The target is a bacterial MarR family EPS-associated transcriptional regulator.

Target sequence: MKLTENHFRILDTLYRQEISTQRQLAEQTGISLGQVNYVIKSFLEKGLVKIGNFRKNPHKIGYVYLLTPKGIEAKSRLAARFVMTKLKEYNEIREKLADRLSAIEGKNQTRIIFIGPAVVKELVDSTIRENSLNLALIGHCPSWRGLKDYDPDSFDTALLFEGSSKDARRIEQQIELASGKLVPLW

Starting minibinder sequence: SDDDEEEDEKNFEIFLELLSKLPKLLKSKKKWKDPKEYKKEVSKIIGKIARFMFKNNFKPFDDLLEKFQ

Here is the predicted structure of the unmutated complex.
Amino acid sequence: MKLTENHFRILDTLYRQEISTQRQLAEQTGISLGQVNYVIKSFLEKGLVKIGNFRKNPHKIGYVYLLTPKGIEAKSRLAARFVMTKLKEYNEIREKLADRLSAIEGKNQTRIIFIGPAVVKELVDSTIRENSLNLALIGHCPSWRGLKDYDPDSFDTALLFEGSSKDARRIEQQIELASGKLVPLW
Amino acid sequence: SDDDEEEDEKNFEIFLELLSKLPKLLKSKKKWKDPKEYKKEVSKIIGKIARFMFKNNFKPFDDLLEKFQ
């Protein structure tokens, strides 16, 4: 259950938009009406949200859900907690990747091809630069089938995002690549 | 669709860029003359990252985390 994410989405939406009904809030957040009802009742009870008048046009008929100062503080605290959790996860990925890339550098296997999503390739690039590793990312393929476009003598190692060591050995045989050139990213 | 996948990859790249800035900013606290401006800048970046996280799918990021488990 993503209760904490739903709390932030509701608070953030109320902060940015004039919301008069729970149905409107459910539509804007993509959260079920039942769960919106539950969360809003809790926020009203805890004093994070209140019901008030339209701020920019006092002649408008009806009421809006408004964040209190306590609600604004809660929104900021939730955002910080989520981001710090993701930053910790990101740092763990970078550390493991740096360790992996350092091991390849230590074997004098400096010319690498990355096989996987372009966004992960960008993470490999940034990790090389940030750690001042003596590695050259000379190519990128979305899948291992693209390795056929590279001269086998042009690279030392191909990093495989998807697959085990067993998969790597099978692929090496299929494309007649020297054993050990295809290395799982983990 | 292909357009959605290309936009997801660009959004993930922006997300990684924002995440990479945050550790630098946190380590630079002592270099800031005004603690109020420092907190403002930290809150600004945190807010951008949080809003970005909840608008976008980060499947390659989650896949990476799973594989390092």

Every structure and binding outcome here is a computed prediction, with no laboratory measurement behind it.

## R51→K

What happens when R51→K exchanges one positive side chain for another in the binder's second helix? The modelled interface deteriorates, so the starting design remains the incumbent, the best so far. The arginine forms a salt bridge with target D12 and rests against target R16, despite their like charges. The lysine variant cannot be placed reliably, leaving the cause uncertain.

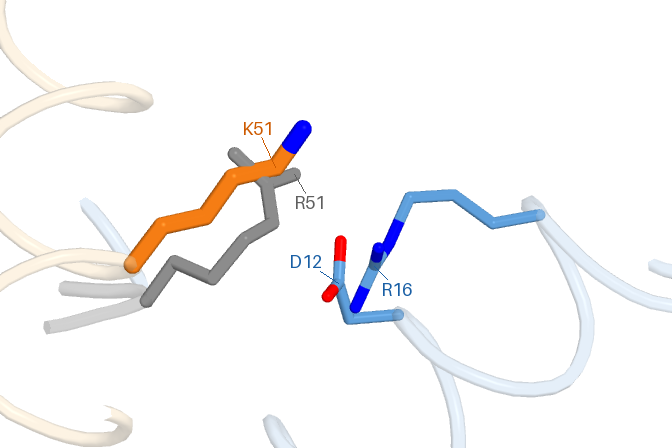
R51→K near target D12 and R16, with the old side chain gray, the new one orange and target residues blue. Throughout, dashed lines are the polar contacts of just the one model drawn; only those that persist from model to model count as bonds in the text.

## F68→Q

How does the third helix respond to F68→Q? The variant is predicted to bind more weakly and is dropped. The phenylalanine lies against target I93, K96 and W186. No dependable arrangement emerges with glutamine, but a polar amide probably suits this largely nonpolar patch poorly.

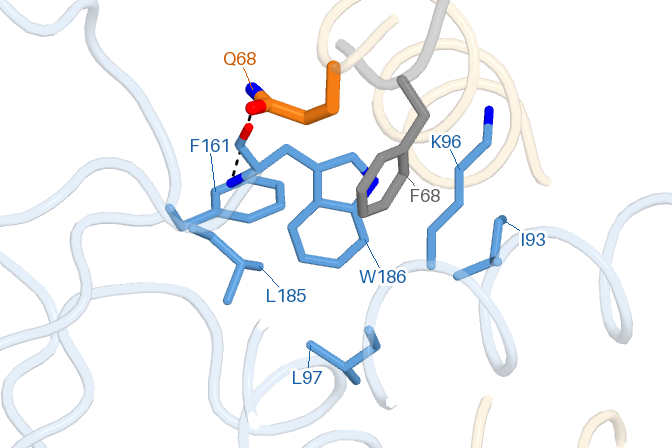
F68→Q beside target I93, K96, L97 and W186.

## L16→F

What does L16→F do in the first helix? The modelled interaction gets weaker, and leucine stays. It fits against target Y90 and L123, where a larger, rigid ring may be hard to accommodate, although the variant's own contacts are unresolved.

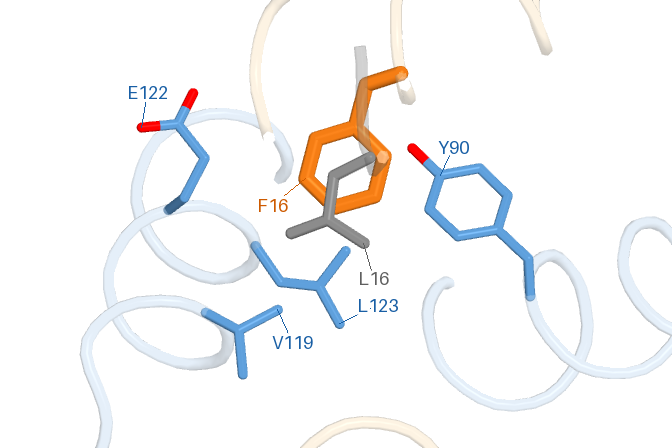
L16→F with target Y90, V119, E122 and L123.

## A50→Y

What follows from A50→Y in the second helix? The substitution is predicted to destabilize the complex and is not kept. Alanine's methyl group sits against target F8 and A79. Tyrosine may crowd that spot, though there is no trustworthy placement to confirm it.

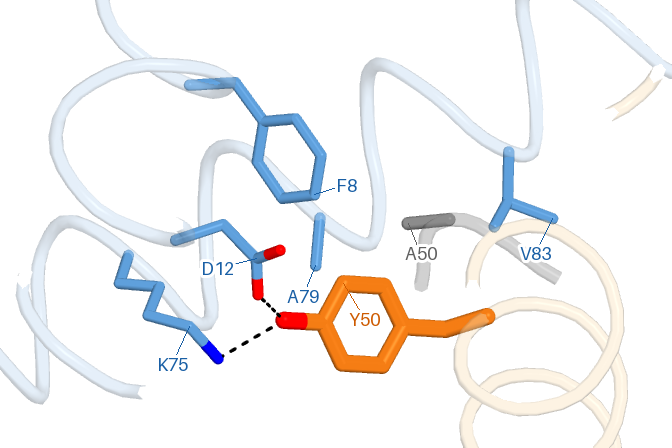
A50→Y near target F8, A79 and V83.

## F68→Y

How does F68→Y, which adds only a hydroxyl, fare? The modelled interface deteriorates, leaving the incumbent in place. The variant's position on the target is uncertain. As with glutamine, a polar group may be unwelcome where phenylalanine meets target I93, K96 and W186.

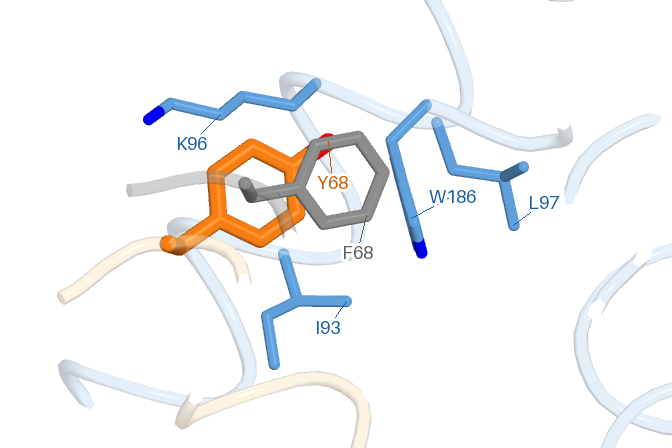
F68→Y alongside target I93, K96, L97 and W186.

## P23→Q

What comes of P23→Q in the first helix? The variant is predicted to bind far more tightly and becomes the incumbent. Proline rests on target L87, whereas glutamine hydrogen-bonds to target N91 and R94. Binder L26 gains contact with target M84, while binder E9 and L16 lose touch with target V119 and L123, respectively.

The new hydrogen bonds plausibly help. So may removing proline, which lacks the backbone NH that a regular helix needs. This one substitution cannot separate the two effects.

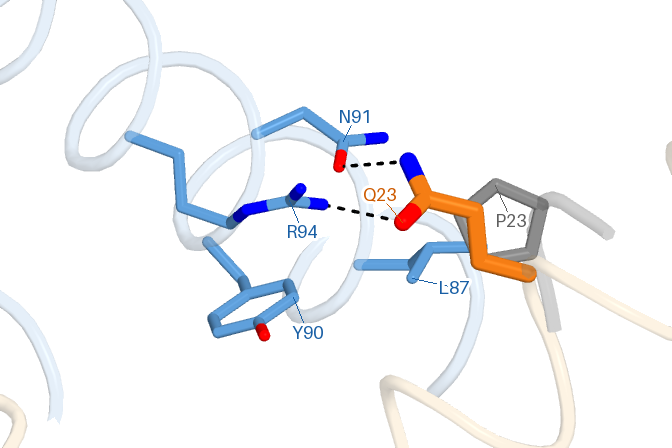
P23→Q among target L87, Y90, N91 and R94.

## L19→Q

What does L19→Q do one turn earlier in that helix? The modelled interaction gets much weaker, and the variant is set aside. Leucine nestles against target K86, L87 and Y90. The glutamine variant has no clear binding arrangement, but it likely gives up important hydrophobic packing.

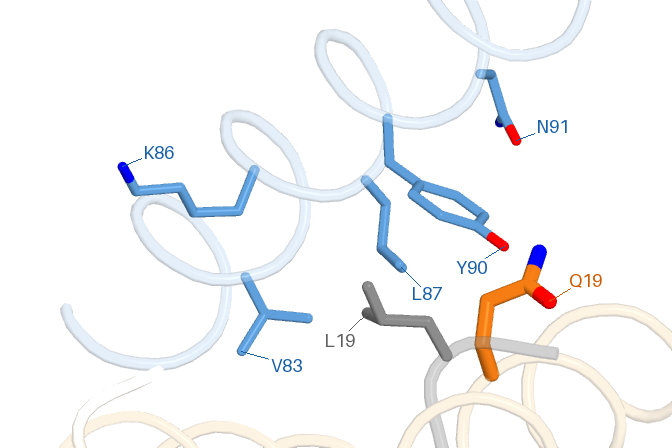
L19→Q near target K86, L87 and Y90.

## L65→Y

How does L65→Y in the third helix compare with the incumbent? The modelled interface improves, and the substitution is carried forward with P23→Q. In the incumbent, leucine touches target E89. Tyrosine keeps that contact, extends to target E92 and I93, and hydrogen-bonds to E92.

A broad ring with a polar tip seems to suit this mixed acidic and nonpolar surface. The gain comes despite the loss of a backbone hydrogen bond between binder F54 and target R9.

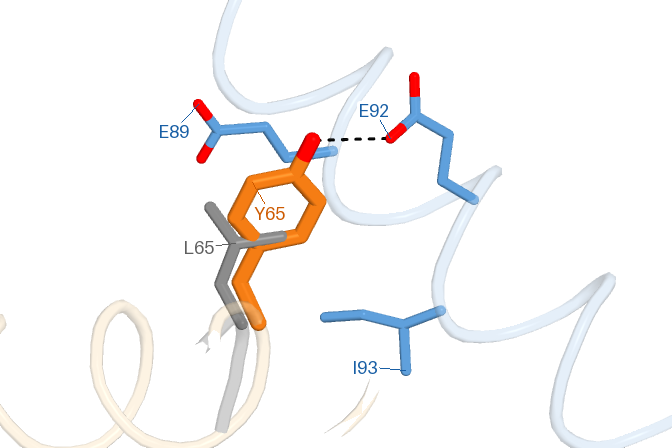
L65→Y beside target E89, E92 and I93.

## F54→L

What is the effect of F54→L in the second helix? Predicted binding stays about the same, so the incumbent stands. Leucine retains phenylalanine's contacts with target F8 and R9, loses target F82, and restores the backbone hydrogen bond to R9. Binder K55 also no longer lies near the like-charged target R16. These changes may offset one another.

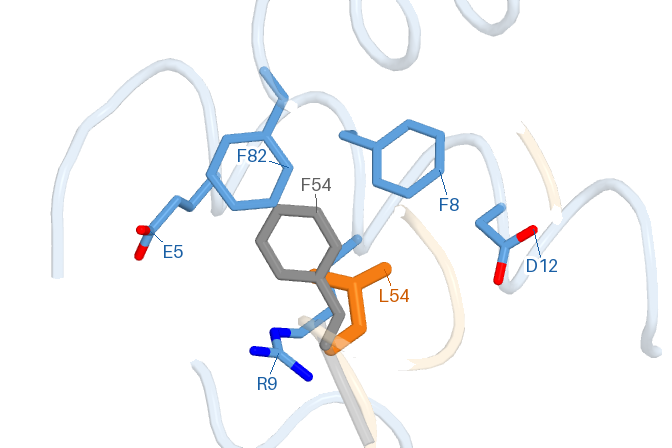
F54→L with target F8, R9 and F82.

## L22→K

How does the first helix respond to L22→K? The substitution is predicted to destabilize the complex greatly and is discarded. The binder's leucine makes a hydrophobic contact with target L87. Burying a charge there would probably be costly, although the lysine variant cannot be positioned with confidence.

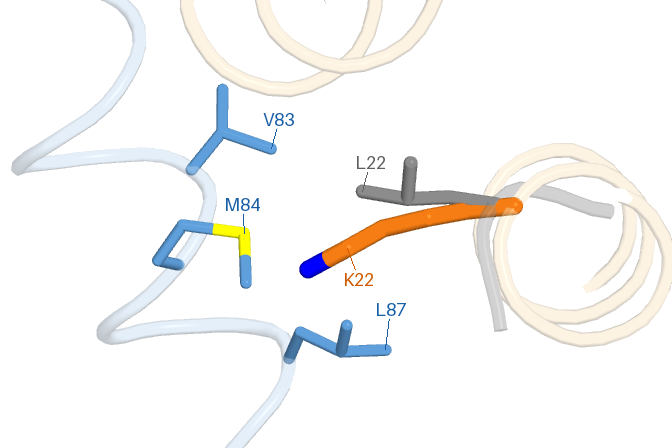
L22→K, laid onto the earlier design's pose, near target V83, M84 and L87.

## R51→D

What happens when R51→D reverses a charge in the second helix? The modelled interaction is essentially unchanged, and arginine stays. In this incumbent, it lacks its salt bridge to target D12 and sits near the positive target residues R16 and K75. Aspartate replaces that repulsion with a salt bridge to R16.

The contacts do not explain why this brings no gain, or why lysine fares worse in the starting design. The two substitutions are made in different backgrounds, so they cannot be compared directly.

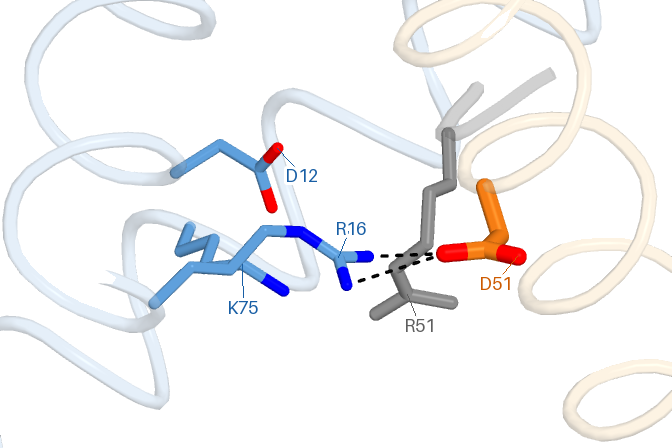
R51→D among target D12, R16 and K75.

## L26→Y

Where does L26→Y, in the first helix, leave the design? Predicted binding holds about level, and the variant is not adopted. Leucine touches target M84, while tyrosine also reaches target L87. Binder R51 regains its salt bridge to target D12, binder F54 regains its backbone hydrogen bond with target R9, and binder K55 is no longer near target R16. However, binder Q23 loses its hydrogen bond to target R94. Added contacts need not bring a net benefit.

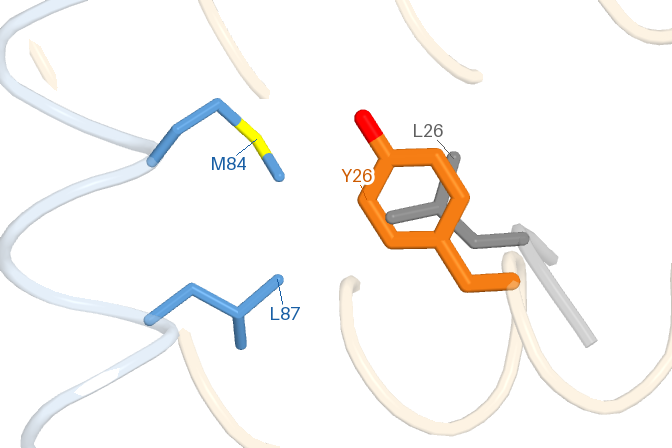
L26→Y next to target M84 and L87.

## F68→V

What does the smaller side chain of F68→V do in the third helix? The modelled interface is about as good as before, so the incumbent remains. Phenylalanine here contacts target I93, K96 and L97, with a backbone hydrogen bond to K96. Valine lacks that bond but meets target I93, K96 and W186, and binder L64 also reaches W186. Alongside the glutamine and tyrosine variants, this suggests that nonpolar character matters more than a ring, though the background differs.

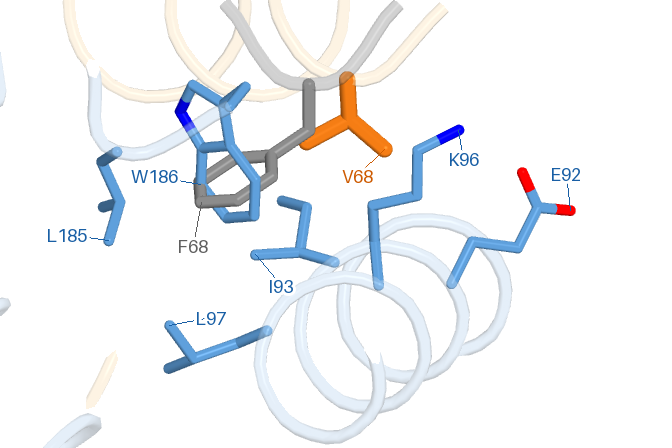
F68→V near target I93, K96, L97 and W186.

## G47→M

What results from G47→M in the second helix? The modelled interaction gets stronger, making this variant the incumbent. Glycine has no consistent contact with the target, whereas methionine lies against target F8 and A79. Binder R51 now rests on target D12 and forms a salt bridge with it, and binder F54 recovers its backbone hydrogen bond with target R9.

The flexible, nonpolar side chain probably fills unused space. Replacing glycine may also steady the helix.

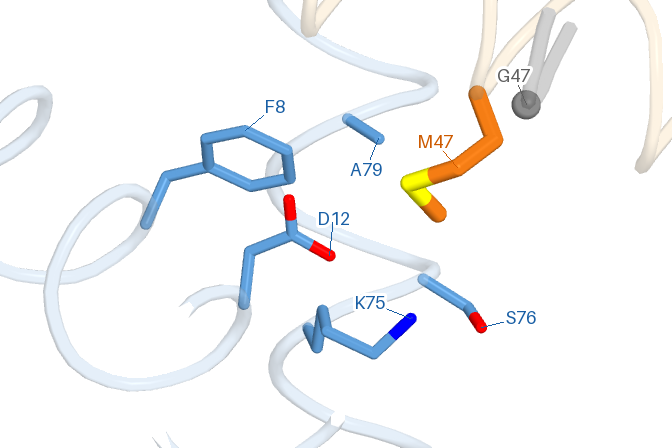
G47→M beside target F8, D12 and A79.

## L19→E

How does L19→E fare in the first helix? The variant is predicted to bind far more weakly and is not kept. Of leucine's partners, target K86, L87 and Y90, glutamate retains only L87, and it forms no salt bridge with K86. Binder L16 loses target V119 and L123, binder F15 shifts from target K86 to L87, and binder F12 picks up target L123. Together with the glutamine result, this suggests that the position needs a hydrophobic side chain.

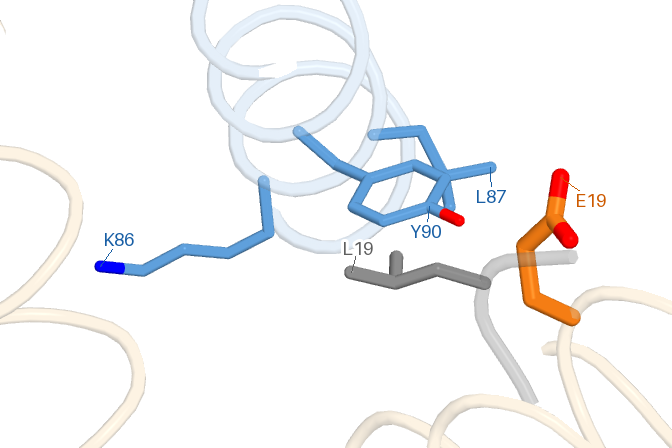
L19→E with target K86, L87 and Y90.

## What the predictions favor

The best design overall carries P23→Q + G47→M + L65→Y. It is predicted to bind far more tightly than the starting design, and its interface is modelled with confidence.

Final sequence: SDDDEEEDEKNFEIFLELLSKLQKLLKSKKKWKDPKEYKKEVSKIIMKIARFMFKNNFKPFDDLYEKFQ

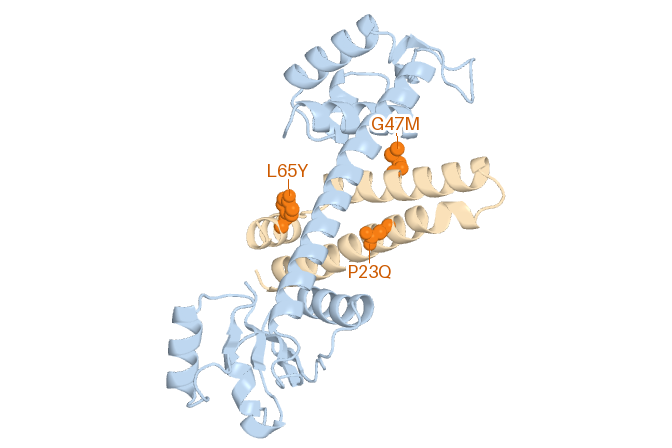
The whole final complex, with the target pale blue, the binder pale orange and side chains that differ from the start as orange spheres.

In the binder's first helix, the predictions favor hydrophobic L19 and L22 against target L87, with L19 also covering target K86 and Y90. Leucine is preferred to phenylalanine at binder position 16. Glutamine, which suits a helix and hydrogen-bonds to target N91, is strongly preferred to proline at position 23.

In the second helix, they favor methionine at 47 and a small residue at 50, which share target F8 and A79. Binder position 54 accepts phenylalanine or leucine, and position 51 shows no simple charge preference.

In the third helix, they favor tyrosine at 65, combining packing with a hydrogen bond to target E92, and a nonpolar residue at 68 against target I93, K96 and W186.

The binder changes to avoid, on these predictions, are polar or charged residues at 19 and lysine at 22 above all, along with proline at 23. Bulky rings at 16 or 50, lysine at 51 and polar groups at 68 are also disfavored, at least in the starting design.